# A helical minibinder against a bleomycin resistance protein

The starting design was a 68-residue minibinder that lay against a bleomycin resistance protein from Bacteroidota, chiefly through its first and third helices. Every structure and binding effect described here, however plausible, was only a computed prediction.

Target sequence: MLTSVVPKLPFINKQETVNFYVNQLGFTLRSDYGDYLIMDKDGVELHFFSFPTIVPAKSDFMIYVRVDSDIESLFEKCRQGSSAVKIISRLESKPWGQKEFAIADPNGTCLTFGEAYS

Starting binder: QERMVAKELVKAESDVYEAYKNGEADEKLLALAKKYRQQASRLPFLADFFRILIPLLKKAIKKKKAAQ

Predicted starting complex, target first:
């Protein structure tokens, strides 16, 4: 029986990455091992490893985050956030049964958020 | 570089779908969606988004021609 999965994502600048996930997205920094970080929110756990040579514009790192309710408020917080939050696609109801939006973190990782609609 | 990165394909899908929803489906948009599907071939899950959109565009174009 599998119990969970934890994405491992790159970071370049620790403070910039922590500020993005903690202050913009509401994560909690649980552990800081210098070159490895652990953050969580609402039972979603993310790990971050130091990757100072990544090129954000060319990164294919990506995760899909399921949202159980009120994705509109989450999107609005991202839209009204600092200029460091890059909106890749705005909130939209898709023909595959999900209301979705996507953002890029400072390291070029694409985060897509999706809430099922009916 | 001809290869689009994954987040560029996410944006491209969003732009095509928005144009479709705004009633802007035409042969240029259909050709663009087919091009993006081909560019997404190494990322099949992203190519599948365009696979879903292409029939919607074809229907919308056909409906516009019938109404003229």
């Amino acid at each position: 029986m599998l119990t969970s999965v934890v994405p491992k994502l790159p970071f370049i600048n620790k403070q910039e990455t922590v500020n993005f996930y903690v202050n913009q997205l509401g994560f909690t920094l649980r552990s800081d091992y210098g070159d490895y970080l652990i953050m969580d929110k609402d039972g979603v756990e993310l790990h971050f490893f130091s990757f100072p040579t990544i090129v954000p514009a060319k990164s294919d790192f990506m995760i899909y985050v399921r949202v159980d309710s009120d994705i509109e408020s989450l999107f609005e917080k991202c839209r009204q956030g600092s200029s460091a939050v890059k909106i890749i696609s705005r909130l939209e109801s898709k023909p595959w049964g999900q209301k979705e939006f996507a953002i890029a973190d400072p390291n070029g990782t694409c985060l897509t958020f999706g809430e099922a609609y009916s | 570089q001809e290869r689009m990165v994954a987040k560029e394909l996410v944006k491209a899908e969003s732009d095509v779908y928005e144009a479709y929803k705004n009633g802007e489906a035409d042969e240029k948009l259909l050709a663009l969606a087919k091009k993006y599907r081909q560019q997404a071939s190494r990322l099949p899950f992203l190519a599948d988004f365009f696979r879903i959109l292409i029939p919607l565009l074809k229907k919308a174009i056909k409906k516009k021609k019938a109404a003229q």

At the binder's N-terminal end, V5 rested on target K58, while A6 touched target M62 and made a backbone hydrogen bond to target D60. Binder K7 lay against target I88, G108 and C110, hydrogen-bonding to the backbone of target P56, S59 and G108. Further along helix 1, V10 and K11 covered target I88, S14 met target S89, and Y17 lay along the target's 92–95 segment. Binder E13, E18 and K21 formed salt bridges with target K94, R90 and E92, respectively.

Helix 3 placed F45 on target M62, and F49, I52 and L56 around target P95 and W96. Each mutant was built on, and compared with, the best design so far, called the template.

## Helix 1 and the neighboring face of helix 3

When A6->S was introduced, the predicted verdict for binding was no real change. Serine kept alanine's backbone hydrogen bond to target D60 and its contact with target M62, and added a further hydrogen bond and some packing against D60. A hydroxyl must give up water to make such a bond, which may explain the lack of net benefit. The template kept A6.

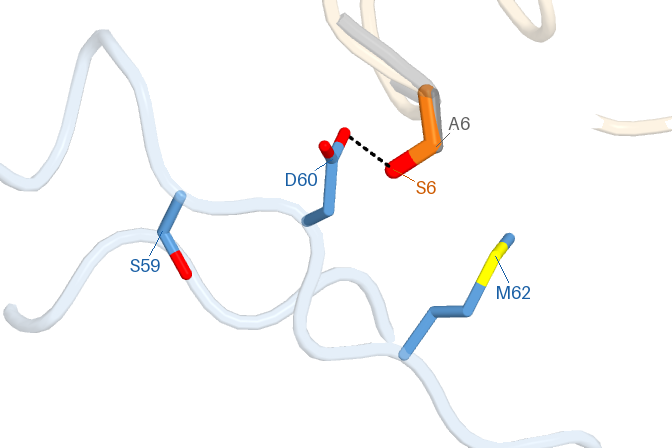
Binder A6->S beside target S59, D60 and M62, with the old side chain gray, the new one orange and target residues blue. Only one of the repeated predictions is pictured each time, with dashes for its possible hydrogen bonds; the text follows the consensus of the predictions, so the two can differ.

With E13->D/Y17->K in the binder, its predicted affinity fell steeply. Binder E13 had lain against target K94 and W96 while pairing with the lysine's charge, and Y17 had covered target E92, K94 and P95 and hydrogen-bonded to the backbone of target S93. The mutant could not be placed reliably on the target. A shorter acid and the loss of a broad ring could both have contributed, and neither mutation was kept.

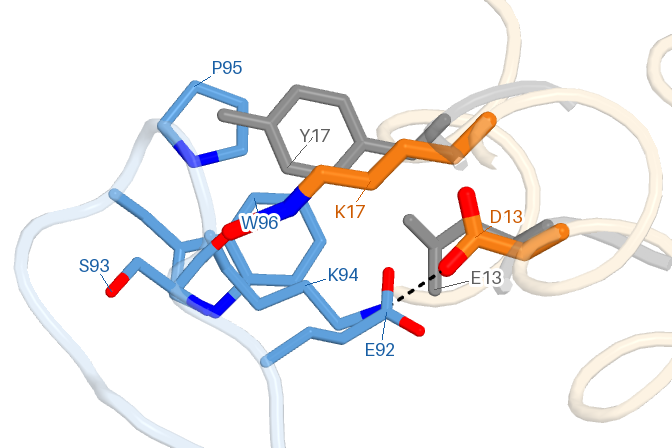
Binder E13->D/Y17->K with target E92, S93, K94, P95 and W96.

For D48->E/F49->Q, the computed verdict was neutral. Binder position 48 made no lasting contact with either acid, and glutamine at 49 leaned on target W96 as phenylalanine had. An aromatic ring was apparently dispensable there. The template stayed as it was.

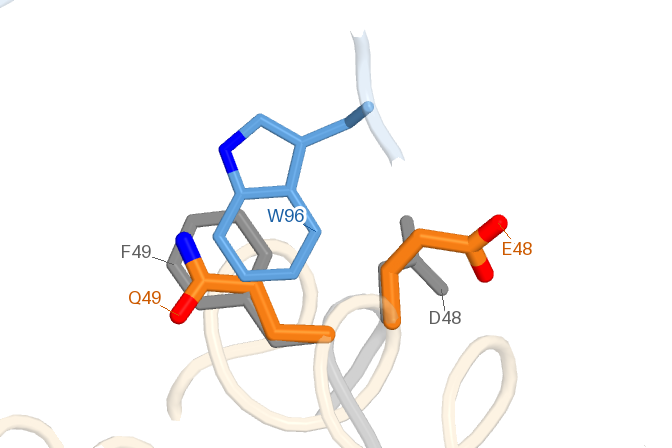
Binder D48->E/F49->Q near target W96.

Carrying K7->I/K21->R, the design was predicted to be a weaker binder than the template. Its position on the target became uncertain. Arginine could in principle have preserved the salt bridge from binder K21 to target E92, whereas isoleucine had no side-chain donor to replace the bonds from K7 to the target backbone. That made position 7 the likelier cause, although the pair could not prove it. Both mutations were dropped.

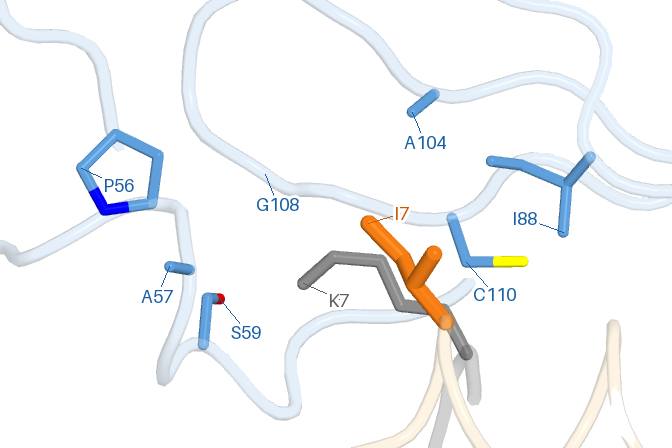
Binder K7->I among target P56, S59, I88, G108 and C110.

Where R3->K/K11->P was made, modelled affinity dropped sharply. Binder R3 had no persistent partner, while K11 had lain on target I88, and no dependable arrangement emerged for the mutant. Proline lacks the amide hydrogen that a helix needs, so it may have distorted helix 1 in the middle of its binding face. The pair was discarded.

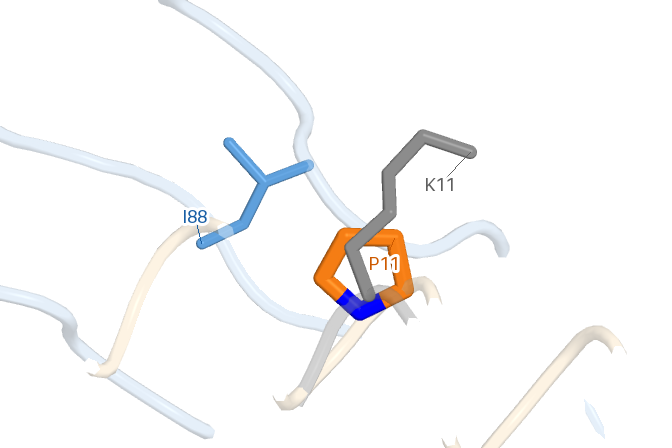
Binder K11->P next to target I88.

The effect of K7->E was computed to be strongly unfavorable for binding. This single mutation left the complex without a well-defined geometry. Lysine's hydrocarbon stem had run past target I88 and C110, and its ammonium group was suited to the backbone carbonyls of target P56, S59 and G108. Glutamate would offer those oxygens a negative charge and, like isoleucine, no donor. K7 was retained.

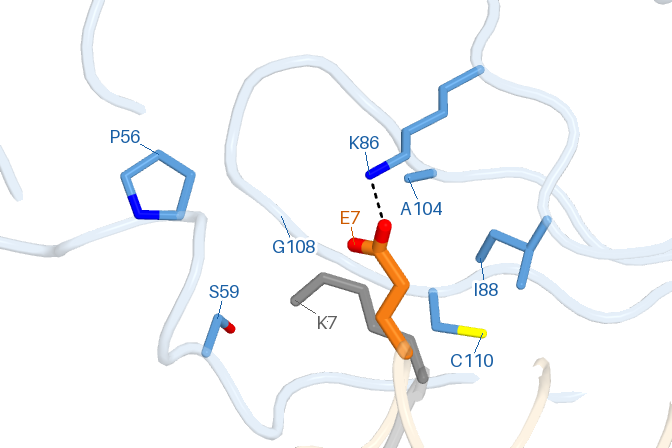
Binder K7->E among target P56, S59, I88, G108 and C110.

## The target's P95–W96 loop and its surroundings

When F49->K/L53->W was introduced, the predicted verdict was a large improvement. Binder L53 had only grazed target P95, but tryptophan settled against it, a common pairing between an aromatic face and a proline ring. Lysine at 49 maintained the contact with target W96. The new packing was an attractive explanation, though neither mutation was tested alone.

Helix 1 adjusted too. Binder S14 gained hydrogen bonds to target S89 and E92, and E13 came close to the like charge of E92. Binder Y17 lost its contacts with target K94 and P95, and E18 its salt bridge to target R90. This mutant became the template.

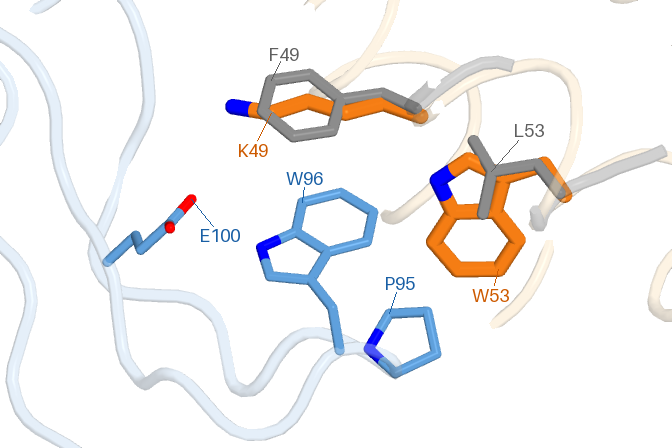
Binder F49->K/L53->W with target P95, W96 and E100.

With F45->Y/I52->L in the binder, expected affinity fell. Tyrosine did not maintain the contact that binder F45 had made with target M62. Leucine at 52 only brushed target W96, where isoleucine had fitted against both P95 and W96. Since the two isomers differ in where they branch, shape may have mattered as well as hydrophobicity. Neither mutation was adopted.

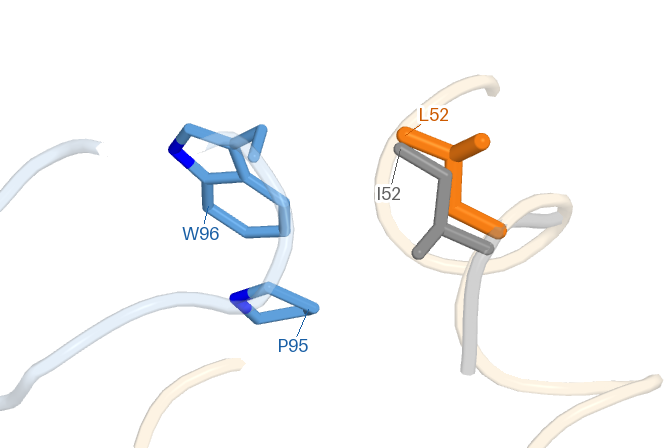
Binder I52->L beside target P95 and W96.

For Y17->N/W53->V, the computed verdict was a heavy loss. Binder Y17 had rested on target E92 and bonded to the backbone of target S93, while W53 had covered target P95. With both rings replaced by small side chains, no convincing complex was obtained. Lost reach and surface were plausible causes, and the template kept both aromatics.

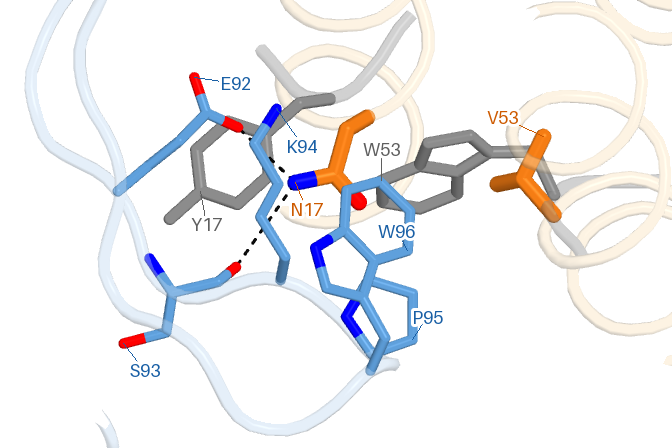
Binder Y17->N/W53->V with target E92, S93, K94, P95 and W96.

Carrying K11->M/Y17->W, the design was predicted to be a far weaker binder than the template. It found no settled placement. Methionine might have been expected to replace binder K11 on target I88, but tryptophan is wider than tyrosine and carries its donor elsewhere, so it may have been unable to reproduce the bond to target S93. The pair was set aside.

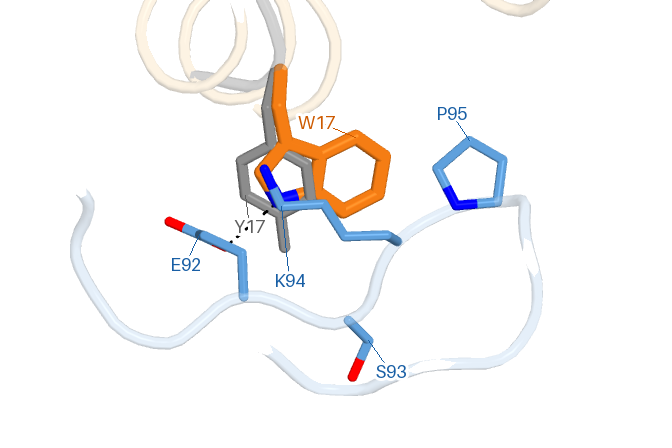
Binder Y17->W against target E92, S93, K94 and P95.

## Helix 3 and the middle of helix 1

Where binder mutations F45->D/K58->E were made, modelled affinity climbed. Aspartate gave up the contact of F45 with target M62, and binder position 58 had no regular partner before or after, so the contacts did not explain the gain. The result did show that packing from position 45 was dispensable, which shifted suspicion for the earlier F45->Y/I52->L loss toward the leucine. Both mutations entered the template.

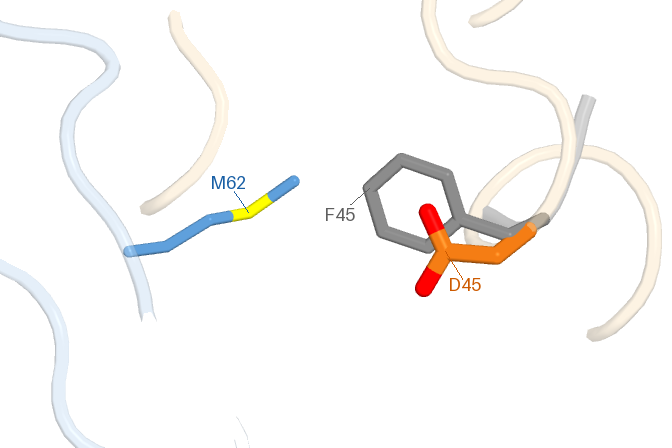
Binder F45->D near target M62.

The effect of V10->T/Y17->W was computed to be highly unfavorable. Again the binder could not be positioned with confidence. Threonine put a hydroxyl where binder V10 had offered a methyl group to target I88, and tryptophan removed the tyrosine that bonded to target S93. Every mutant lacking Y17 had fared badly, suggesting a need for its particular shape and hydroxyl, although each had carried a second mutation. The template was unchanged.

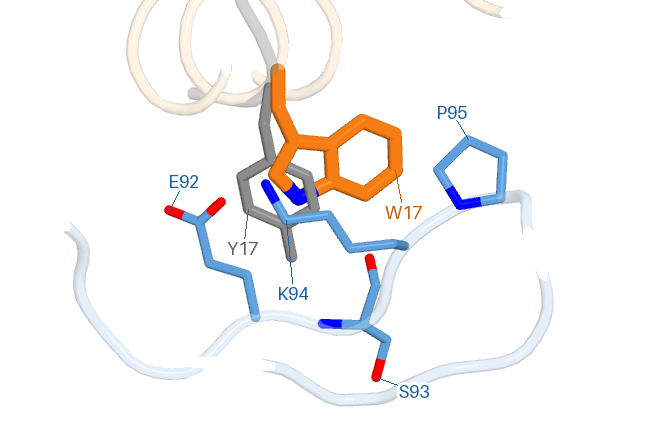
Binder Y17->W alongside target E92, S93, K94 and P95.

When P55->V was introduced, the predicted verdict was improvement. Neither residue made sustained contact with the target, but nearby binder W53 now reached target W96 as well as P95. Removing a proline from helix 3 may have restored backbone hydrogen bonding and presented the tryptophan better. V55 joined the template.

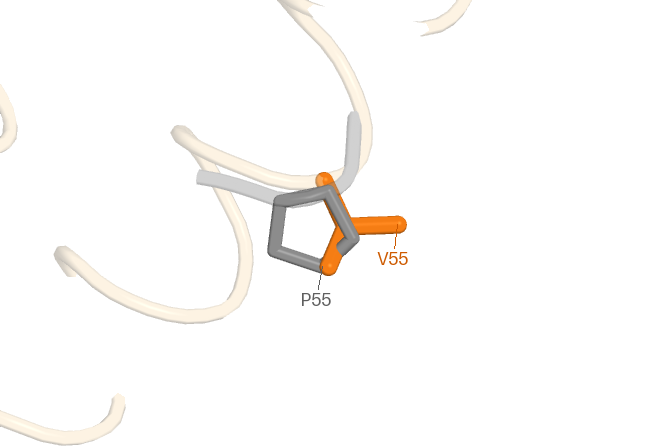
Binder P55->V, with no target residue close enough to be drawn.

## The target's surface from I88 to W96

With E18->P/L56->V in the binder, predicted affinity fell a long way. Binder E18 had sat near the like charge of target E92, and proline merely skimmed target R90. Valine at 56 still met target P95, as leucine had. Elsewhere, binder A6 gained contact with target D60 and E13 no longer approached target E92, but S14 lost its hydrogen bonds to target S89 and E92. A proline disturbing helix 1 may have outweighed any relief of repulsion. The pair was not kept.

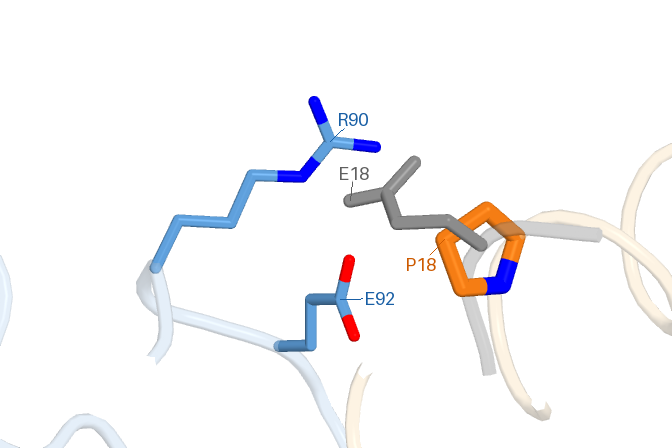
Binder E18->P near target R90 and E92.

For S14->N/I52->V, the computed verdict was a large loss. Asparagine preserved the packing and hydrogen bond to target S89 but lacked serine's bond to target E92, while the smaller valine still touched target P95 and W96. Binder R3 gained a salt bridge to target D60, Y17 gained a hydrogen bond to target E92, and E13 drew away from that acid. The contacts hardly accounted for so great a decline, though a poorer fit at either position was possible. S14 and I52 stayed.

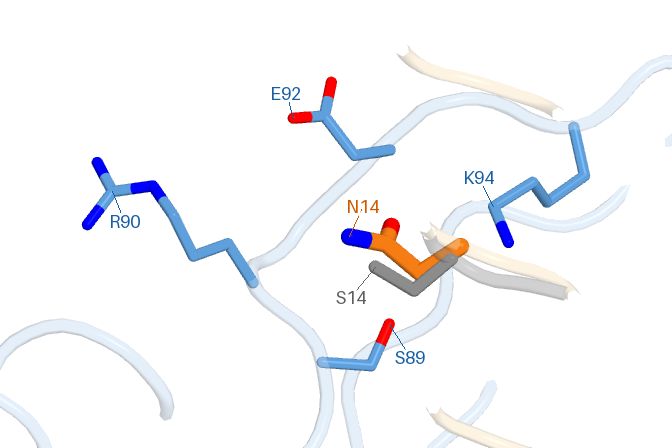
Binder S14->N with target S89, R90, E92 and K94.

Carrying I52->R/L56->E, the design was expected to bind more weakly than the template. Arginine held on to target W96 but lost isoleucine's contact with target P95, which glutamate at 56 scarcely reached. Binder E13 also left target W96, and S14 lost its bond to target S89. Charged side chains seemed a poor cover for the nonpolar proline ring, and both were rejected.

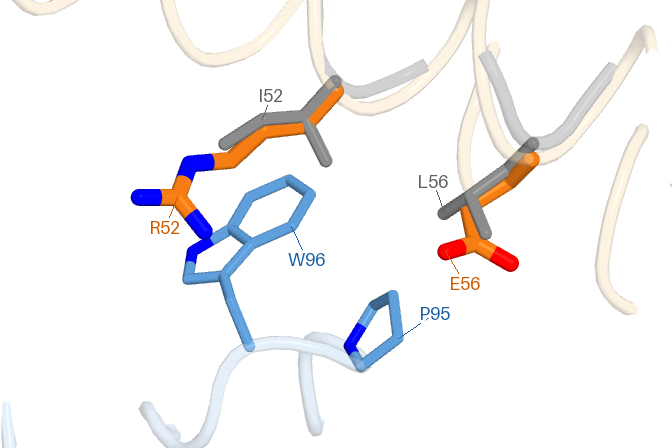
Binder I52->R/L56->E beside target P95 and W96.

Where K11->Y/S14->R was made, modelled affinity dropped steeply. No trustworthy binding geometry remained. Binder K11 had lain on target I88, and the small S14 had bonded to target S89 and E92. Bulkier replacements may have held helix 1 off this surface, consistent with the poor showing of the mutant with asparagine at 14. Neither was carried forward.

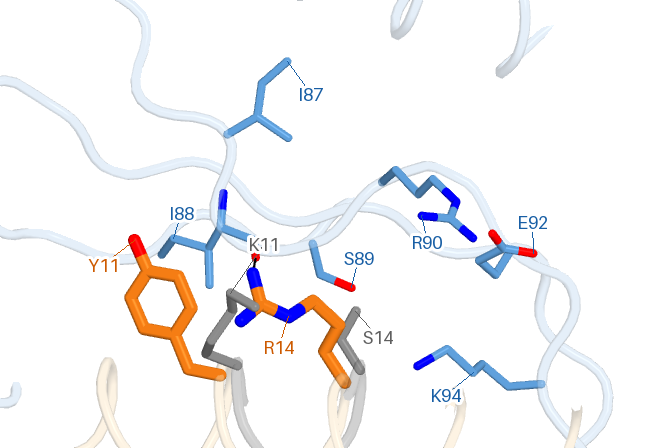
Binder K11->Y/S14->R with target I88, S89, R90 and E92.

The effect of K11->E/E13->D was computed to be unfavorable. Glutamate at 11 made only glancing contact with target I88, which lysine had covered. Aspartate at 13 kept the salt bridge to target K94 and the contact with target W96, and avoided target E92, but no longer packed along K94. Binder R3 gained a salt bridge to target D60, while S14 lost its bond to target S89. Shorter side chains apparently preserved the charge pairing at the expense of packing, and the template stood.

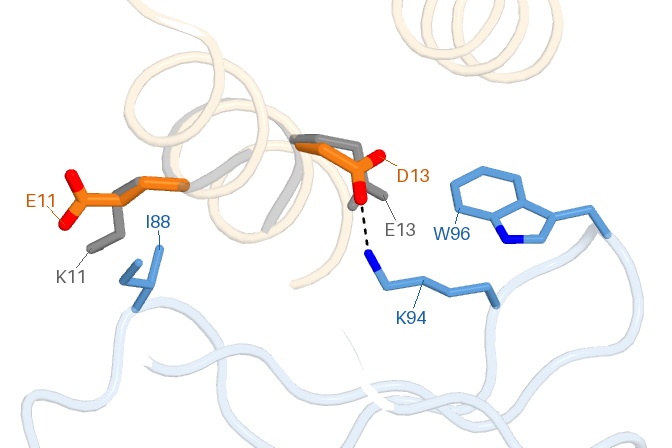
Binder K11->E/E13->D with target I88, K94 and W96.

## What the target asked of a binder

The best design carried F45->D/F49->K/L53->W/P55->V/K58->E and was predicted to bind far better than the starting design, with a confidently modelled interface.

Final binder: QERMVAKELVKAESDVYEAYKNGEADEKLLALAKKYRQQASRLPDLADKFRIWIVLLEKAIKKKKAAQ

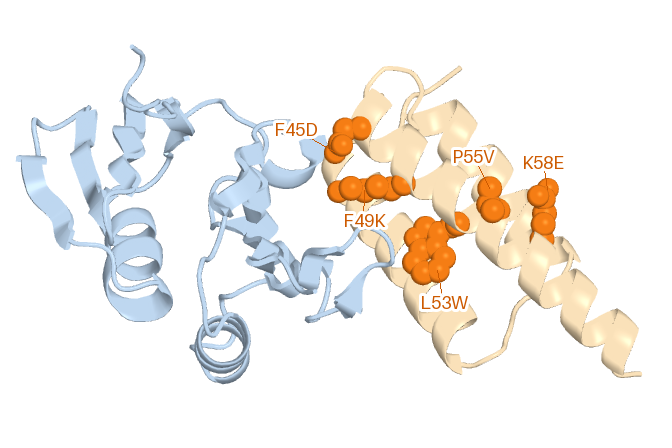
The whole final complex, with the target pale blue, the binder pale orange and side chains that differ from the start as orange spheres.

On binder helix 1, the predictions favored a long, positively charged donor at position 7, where lysine reached the backbone of target P56, S59 and G108. They also favored V10 and the long stem of K11 over target I88, glutamate at 13 along target K94, a small hydroxyl at 14 between target S89 and E92, and tyrosine at 17 for the backbone of target S93. Of these, only position 7 was tested alone.

On helix 3, they favored a close nonpolar cover for target P95 and W96, built from I52, W53 and L56. Position 49 accepted long polar side chains, and position 45 did not need to reach target M62. They argued against an acid at 7, bulk at 14, replacing Y17, charges at 52 and 56, and proline within either binding helix.